Designing a minibinder against a Halobacillus YkuS family protein

A leucine at the very end of the target chain is the landmark of this site, offering a nonpolar side chain beside exposed backbone. The target is a YkuS family protein from Halobacillus, and the binder is a helical minibinder of 94 residues.

Target sequence: MKKVAIEENLSDIRSALQQKGYDLVTLQNSQDAEGCDCCVISGQDRDVMGIQNAATNGVVIDARGRTADDVCQEVDNCFSL

Starting binder sequence: SKIAKIAKTVSPATLKLILGGKGLNLEKRFKALVNGKGLSKKERLKKLKQFLTMATTQLALYERDPKSPKTRKIIKAYKALQKALKKMIKAAKA

Predicted structure:
Amino acid sequence: MKKVAIEENLSDIRSALQQKGYDLVTLQNSQDAEGCDCCVISGQDRDVMGIQNAATNGVVIDARGRTADDVCQEVDNCFSL
Amino acid sequence: SKIAKIAKTVSPATLKLILGGKGLNLEKRFKALVNGKGLSKKERLKKLKQFLTMATTQLALYERDPKSPKTRKIIKAYKALQKALKKMIKAAKA
Repeated sequence: MKKVAIEENLSDIRSALQQKGYDLVTLQNSQDAEGCDCCVISGQDRDVMGIQNAATNGVVIDARGRTADDVCQEVDNCFSL
Repeated sequence: SKIAKIAKTVSPATLKLILGGKGLNLEKRFKALVNGKGLSKKERLKKLKQFLTMATTQLALYERDPKSPKTRKIIKAYKALQKALKKMIKAAKA
């Protein structure tokens, strides 16, 4: 199953990703991203550096200023590589 | 091949640092893309461009806060990958 870590406050994006069949993990600290294939962050609630350190084994997607559709497309693109 | 020569300019340590994640197997996918076996010219070019887009967006993200030595290593690694991918794309079009 494709695992995506996502910040708690990104409810619209979370709902859209669930509809696409992704396995979602709520991101509250850097360890929550462990084992996930990509990580969606808001850039507003967290030090981007802290998340990047925890998710260096995967792709980090910044949701700041982006629609749910745009973010979902970027998640899809990560898994199509 | 010219693409394989270009790929060798990116060290194994660099590839492992930024593509070594277990979930997406990006290092394996990158190596298969460099090999090109079973890929048409069009498919290979599409995947090279997708990797370039990923490297470009990740580089921009890390450059927002380049303070730690780990982040600076990651930035340097993505710059090397980005440079190599641009050359690979140019070679793949010829």

All structures here are predictions, and each verdict on binding is computed from them rather than measured. Target residues are always marked as such; all others belong to the binder.

At the start, Leu26, Arg29, Phe51 and Met54 surround that terminal leucine, target Leu81. Leu24 rests against target Asp37, Cys78 and Phe79, while binder helix 4 crosses target Val59 and Val60.

Trial 1. Problem: Gln58, in helix 4, lies against target Val59 and hydrogen-bonds to the backbone of target Val60. What does Gln58→Arg do? Solution: It is predicted to be deleterious and is dropped. No reliable bound arrangement emerges, perhaps because a long, charged side chain suits these valines poorly.

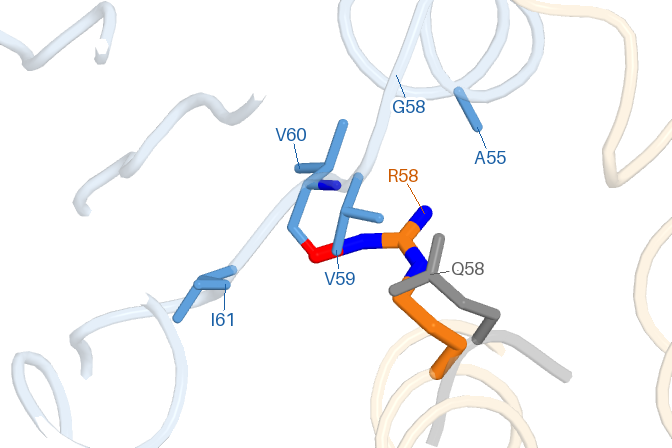
Gln58→Arg near target Val59 and Val60, with the old side chain gray, the new one orange and target residues blue. These views use one predicted model apiece and draw its polar contacts as dashes; the text goes by what most predictions agree on, which may be fewer bonds.

Trial 2. Problem: Leu17, in helix 2, has no consistent contact with the target. How does Leu17→Met fare? Solution: It is predicted to be neutral, so the starting design stays. Methionine only grazes target Thr56, probably too peripheral a contact to matter.

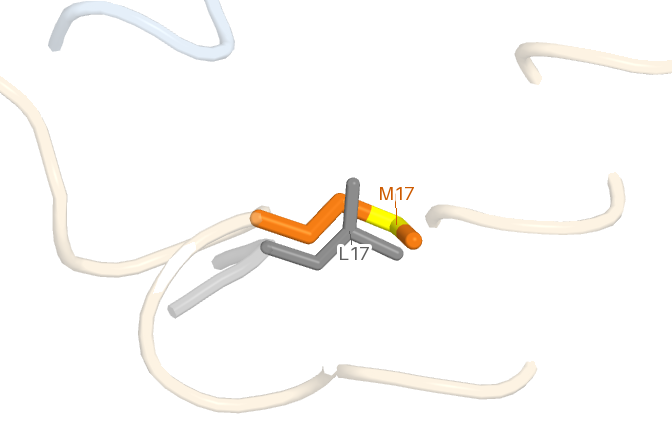
Leu17→Met, with no target residue near enough to draw.

Trial 3. Problem: Ile18, in helix 2, makes no lasting target contact, and Tyr62, in helix 4, brushes target Gln52. What follows from Ile18→Val + Tyr62→His? Solution: The pair scores below the starting design and is discarded. The binder cannot be placed with confidence, so contacts do not show which substitution is responsible.

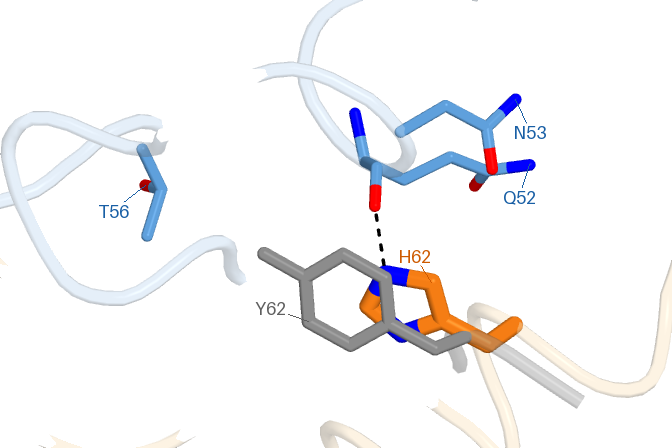
Tyr62→His near target Gln52, Asn53 and Thr56.

Trial 4. Problem: Thr57, in helix 4, just reaches target Glu74, and Asp65, in the following loop, skims target Asp47. What is the effect of Thr57→Arg + Asp65→Gln? Solution: The pair is predicted to boost binding and gives the best design so far. Arg57 forms salt bridges with target Asp70 and Glu74, despite nearby target Arg66, and Gln65 meets target Val48. Adding positive charge and removing negative charge plausibly suits this acidic surface, though neither substitution is tested alone.

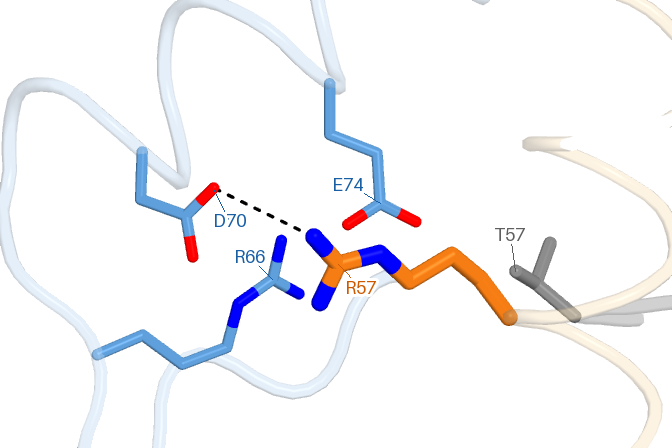
Thr57→Arg with target Arg66, Asp70 and Glu74.

Trial 5. Problem: In helix 4, Gln50 now touches target Asn77 and hydrogen-bonds to it through its own backbone, while Met54 contacts target Leu81. How does Gln50→Arg + Met54→Thr compare? Solution: The change is predicted to be neutral and is not kept. Arg50 still lies against target Asn77, and Thr54 hydrogen-bonds to that residue. The new bond may offset the lost nonpolar contact.

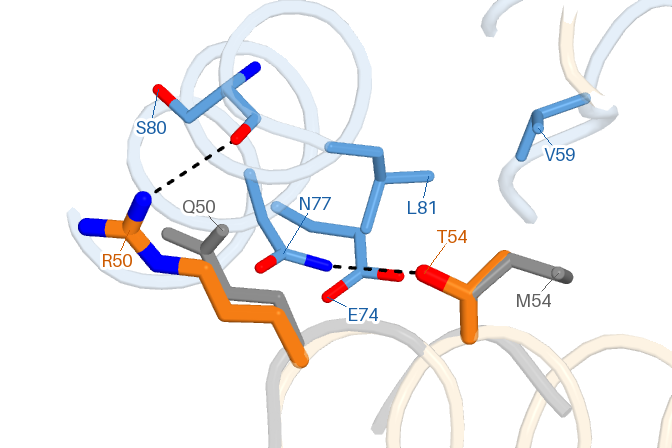
Gln50→Arg + Met54→Thr near target Asn77, Ser80 and Leu81.

Trial 6. Problem: Lys70, in helix 5, leans on target Met49. What happens with Lys70→Trp? Solution: It scores level with the best design so far, which stands. Tryptophan covers target Met49 and Gln52, but Gln50 loses its hold on target Asn77, so gain and loss may cancel.

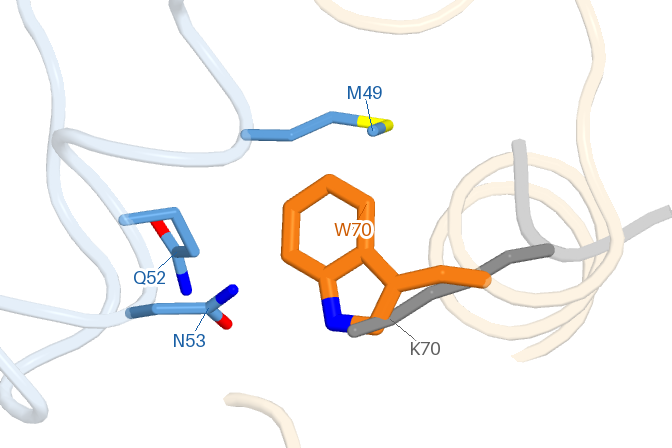
Lys70→Trp beside target Met49, Gln52 and Asn53.

Trial 7. Problem: Gln50 contacts target Asn77, while Tyr62 now sits against target Val48 and Met49 and hydrogen-bonds to target Gln52. What does Gln50→Ile + Tyr62→Trp do? Solution: This design is superior by the score and is carried forward. Ile50 touches target Asn77 and Leu81, Trp62 spans target Gln52 and Thr56, and Gln65 takes up a hydrogen bond to target Gln52. Added nonpolar surface at either position could explain the gain.

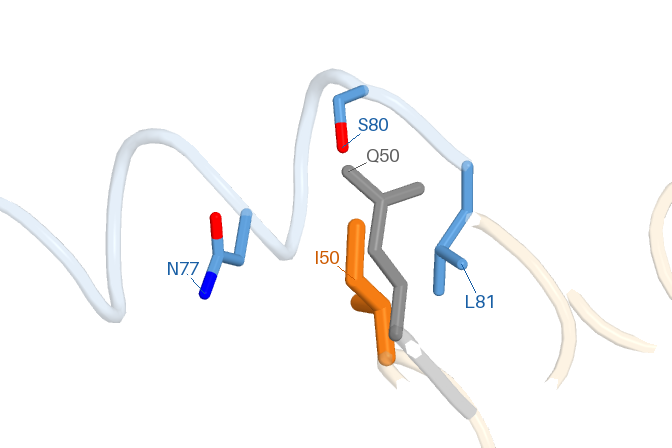
Gln50→Ile with target Asn77, Ser80 and Leu81.

Trial 8. Problem: Gln58 bonds to the backbone of target Val60, and Trp62 contacts target Gln52 and Thr56. Arg64, also in helix 4, pairs with target Asp45 and Asp62 and bonds to the backbone of target Gly43, close to the target's own Arg64. How does Gln58→Phe + Trp62→Tyr + Arg64→Lys fare? Solution: It is predicted to bind far worse and is dropped. Phe58 lies on target Val59 and Val60 without the hydrogen bond, Tyr62 retains only target Gln52, and Lys64 scarcely reaches target Asp62. These losses may add up, but their shares are unknown.

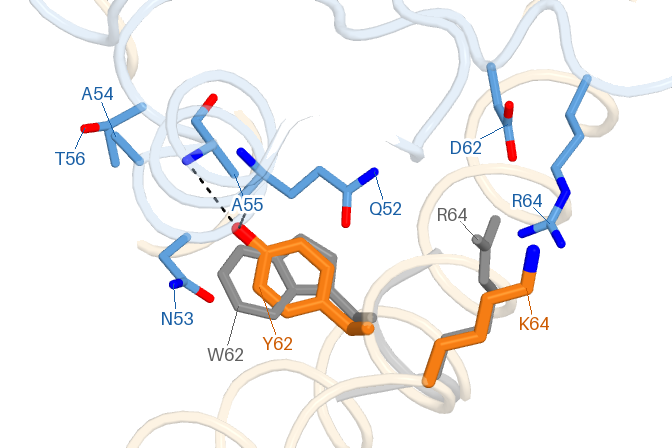
Arg64→Lys + Trp62→Tyr near target Gln52, Thr56, Asp62 and Arg64.

Trial 9. Problem: Ile50 and its helix neighbor Phe51 both contact target Leu81, and Ile50 also meets target Asn77. What follows from Ile50→Leu + Phe51→Val? Solution: The pair is predicted to diminish binding and is set aside. The contact partners are unchanged, although the small valine may cover the target leucine less fully than a ring does.

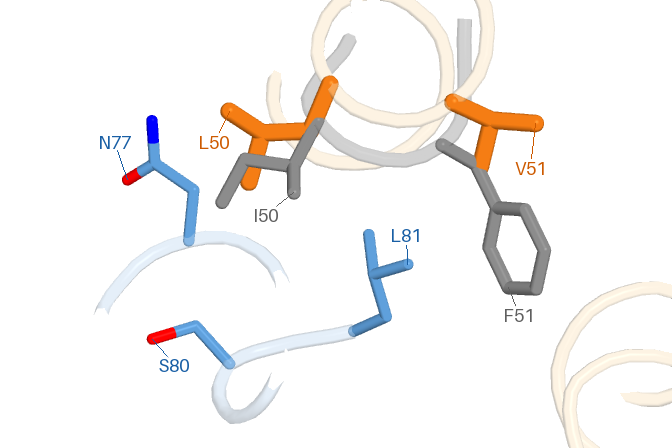
Ile50→Leu + Phe51→Val beside target Asn77, Ser80 and Leu81.

Trial 10. Problem: Phe51 rests on target Leu81, and Trp62 on target Gln52 and Thr56. What is the effect of Phe51→Val + Trp62→Phe? Solution: The variant scores below the best design so far and is not kept. Val51 still meets target Leu81, while Phe62 settles against target Val48, Met49 and Gln52. Gln58 loses its hydrogen bond to target Val60, suggesting that the smaller side chains seat the helix differently.

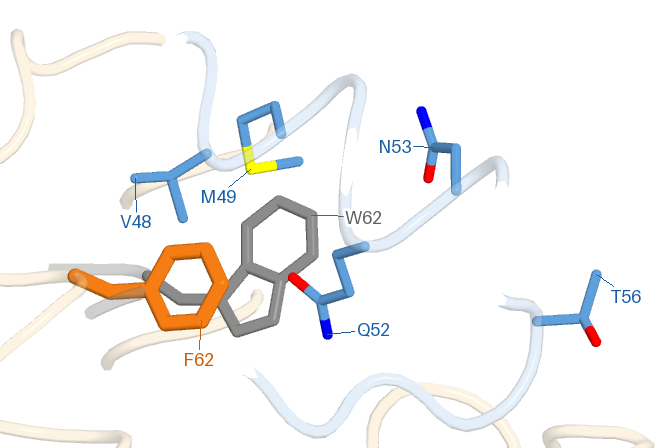
Trp62→Phe with target Val48, Met49, Gln52 and Thr56.

Trial 11. Problem: Gly21, in a loop, grazes target Asn57. Arg29, in helix 3, lies along target Leu81 and hydrogen-bonds to its backbone. How does Gly21→Asp + Arg29→Leu compare? Solution: It is inferior by the score and is discarded. Asp21 finds no stable partner. Leu29 still touches target Leu81, but its side chain cannot donate a hydrogen bond, a likely part of the cost.

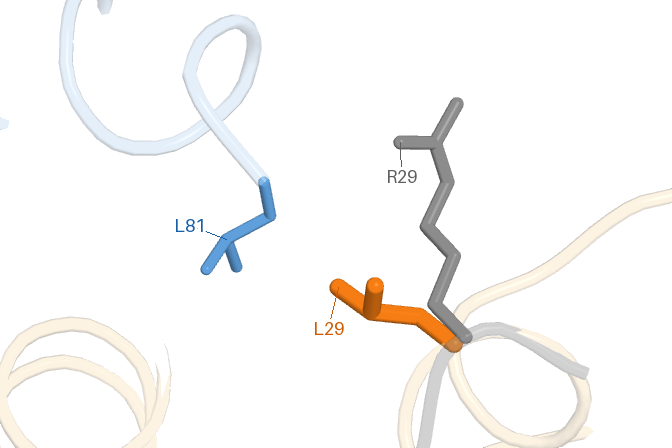
Arg29→Leu beside target Leu81, with the old binder laid onto the new pose.

Trial 12. Problem: Lys47, in helix 4, lightly contacts target Ser80 and Leu81. What does Lys47→His do? Solution: It is predicted to be deleterious, so lysine stays. Histidine makes the same faint contacts, which leaves the result unexplained. Possibly a flexible positive charge is useful near the target's terminal carboxylate.

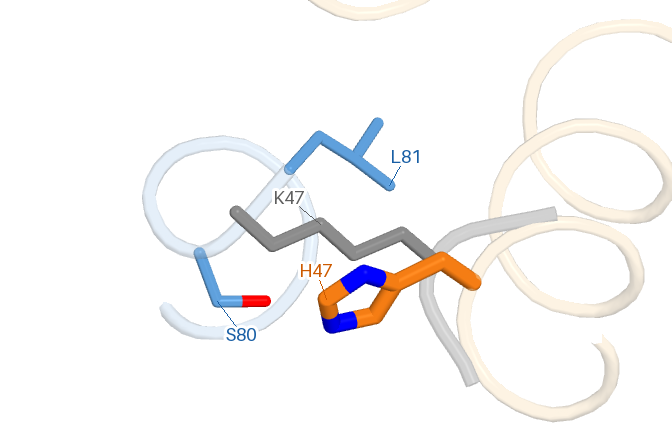
Lys47→His near target Ser80 and Leu81.

Trial 13. Problem: Gly23, in a loop, brushes target Asp37, Phe51 contacts target Leu81, and Gln58 bonds to the backbone of target Val60. What happens with Gly23→Ala + Phe51→Trp + Gln58→Met? Solution: The combination is predicted to be beneficial and becomes the best design so far. The backbones of Ala23 and Lys22 hydrogen-bond to target Thr56, Trp51 rests on target Leu81, and Met58 lies across target Val59 and Val60. A better anchored loop and more nonpolar contact may together outweigh the lost glutamine bond.

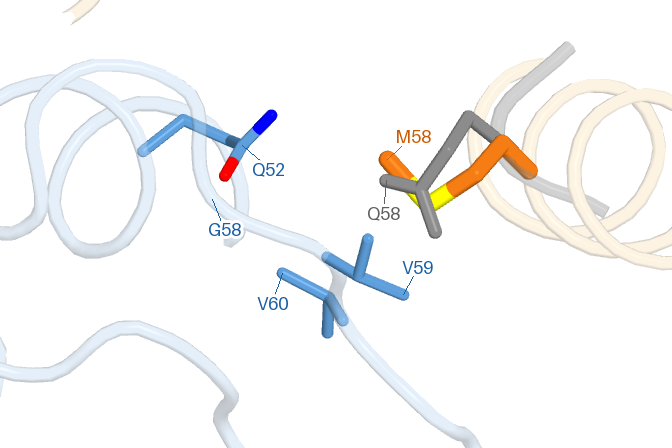
Gln58→Met with target Gln52, Gly58, Val59 and Val60.

Trial 14. Problem: Trp51 sits against target Leu81. How does Trp51→Ser fare? Solution: It scores far below the best design so far and is dropped. No dependable complex is predicted. Since this substitution stands alone, it suggests that nonpolar bulk here matters, either to cover the target leucine or to support the binder's fold around it.

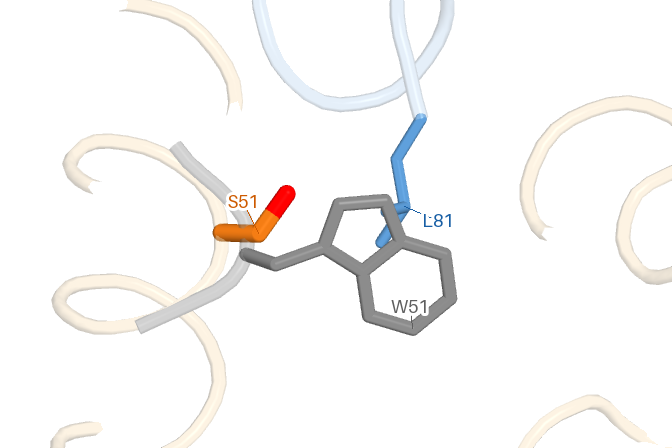
Trp51→Ser beside target Leu81.

Trial 15. Problem: Ala23 bonds through its backbone to target Thr56, Met58 covers target Val59 and Val60, and Tyr78, in helix 5, has no regular target partner. What follows from Ala23→Gly + Met58→Gln + Tyr78→Leu? Solution: This variant is predicted to bind worse and is set aside. Gln58 regains its bond to target Val60 and Leu78 stays off the interface, but the loop's bonds to target Thr56 disappear. A looser loop or poorer coverage of the valines could be responsible, as could an internal effect of Leu78.

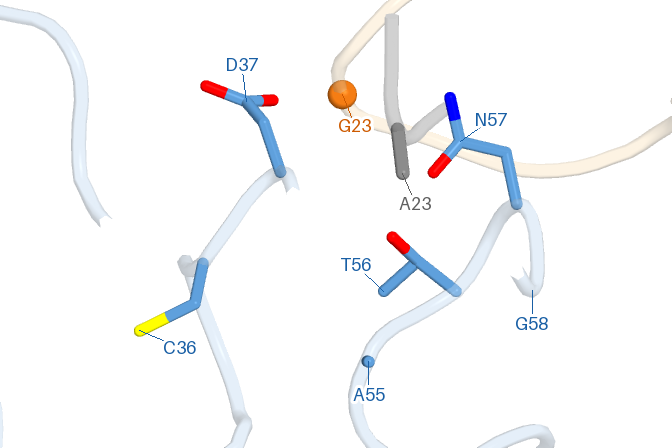
Ala23→Gly near target Asp37, Thr56 and Asn57.

Trial 16. Problem: Arg29 touches target Leu81 and bonds to its backbone, and Ile50 contacts target Asn77 and Leu81. What is the effect of Arg29→Tyr + Ile50→Leu? Solution: Binding is predicted to diminish, and neither is kept. Tyr29 keeps the contact but loses the bond, while Leu50 trades target Leu81 for target Ser80. Either may loosen the hold on the target's tail.

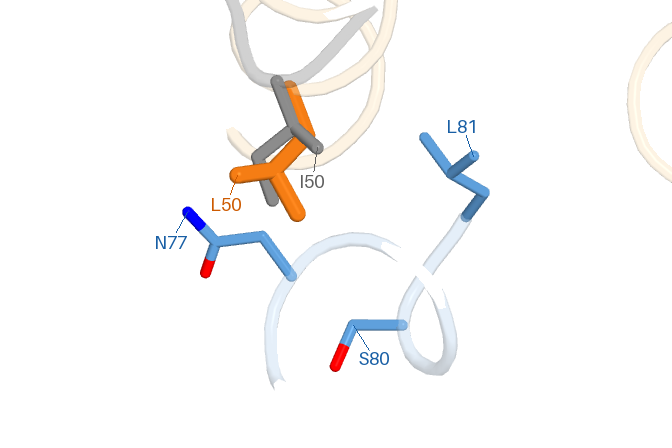
Ile50→Leu with target Asn77, Ser80 and Leu81.

Trial 17. Problem: Arg29 holds target Leu81, and Trp62 now lies against target Val48, Met49 and Gln52. How does Arg29→Leu + Trp62→Tyr compare? Solution: The pair is far inferior by the score and is discarded. The binder's placement is too uncertain to give contacts. Giving up a hydrogen bond at one end of the interface and ring area at the other may weaken both ends at once.

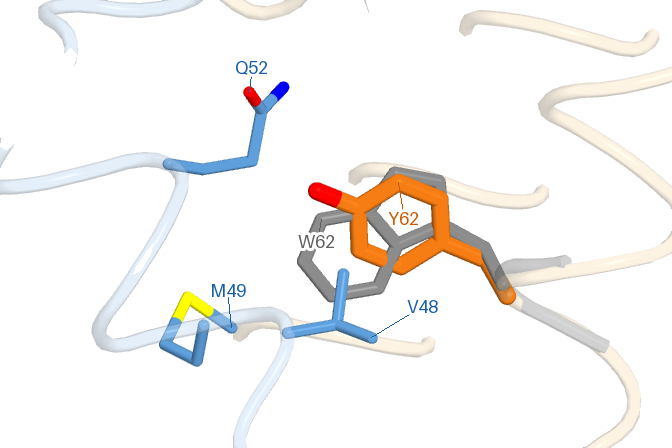
Trp62→Tyr near target Val48, Met49 and Gln52, with the variant laid onto the earlier design's pose.

Trial 18. Problem: Binder Arg64 forms a salt bridge with target Asp62 and lies close to target Arg64. What does Arg64→Val do? Solution: It is predicted to bind better and is kept. Val64 has no persistent target contact, but the binder shifts. Met58 and Trp62 reach target Ala55, and the Ala23 backbone bonds to target Asn57 instead of target Thr56. Relief of charge repulsion, the new seating or both apparently outweigh the salt bridge.

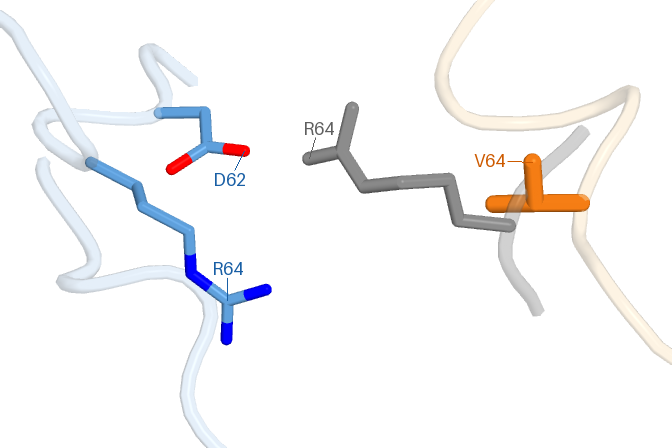
Binder Arg64→Val beside target Asp62 and Arg64.

The best design overall is that of trial 18, which scores far above the start. It carries Gly23→Ala + Gln50→Ile + Phe51→Trp + Thr57→Arg + Gln58→Met + Tyr62→Trp + Arg64→Val + Asp65→Gln.

Final binder sequence: SKIAKIAKTVSPATLKLILGGKALNLEKRFKALVNGKGLSKKERLKKLKIWLTMATRMLALWEVQPKSPKTRKIIKAYKALQKALKKMIKAAKA

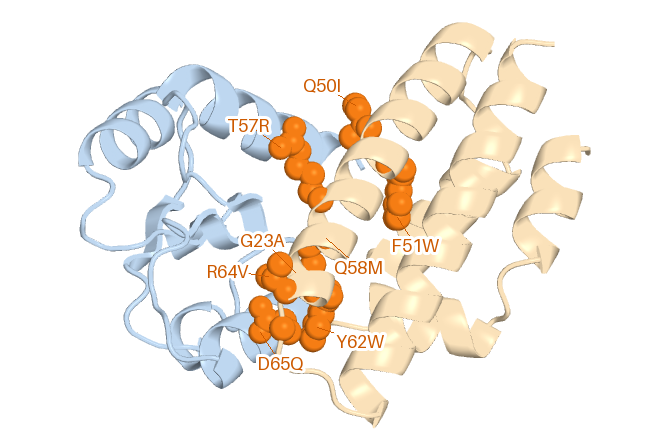
The whole final complex, with the target pale blue, the binder pale orange and side chains that differ from the start as orange spheres.

The predictions favor a nonpolar enclosure for target Leu81, built from Leu26, Ile50, Met54 and a large aromatic residue at position 51. Arg29 and Lys47 supply hydrogen bonds to the backbone of the target's tail. Along helix 4, the favored designs place methionine at 58 over target Val59 and Val60, tryptophan at 62 and glutamine at 65 against target Gln52, and arginine at 57 opposite target Glu74. In the loop, Lys22 and Ala23 pair backbones with target Asn57, while Leu24 covers target Cys78 and Phe79. Most of these preferences come from combined substitutions, so their individual weights are uncertain.

Single substitutions argue against serine at 51, arginine at 58, histidine at 47, and arginine at 64, where it faces the target's own arginine. Less directly, the predictions also discourage replacing Arg29, exchanging Ile50 for leucine, or shrinking the ring at 62.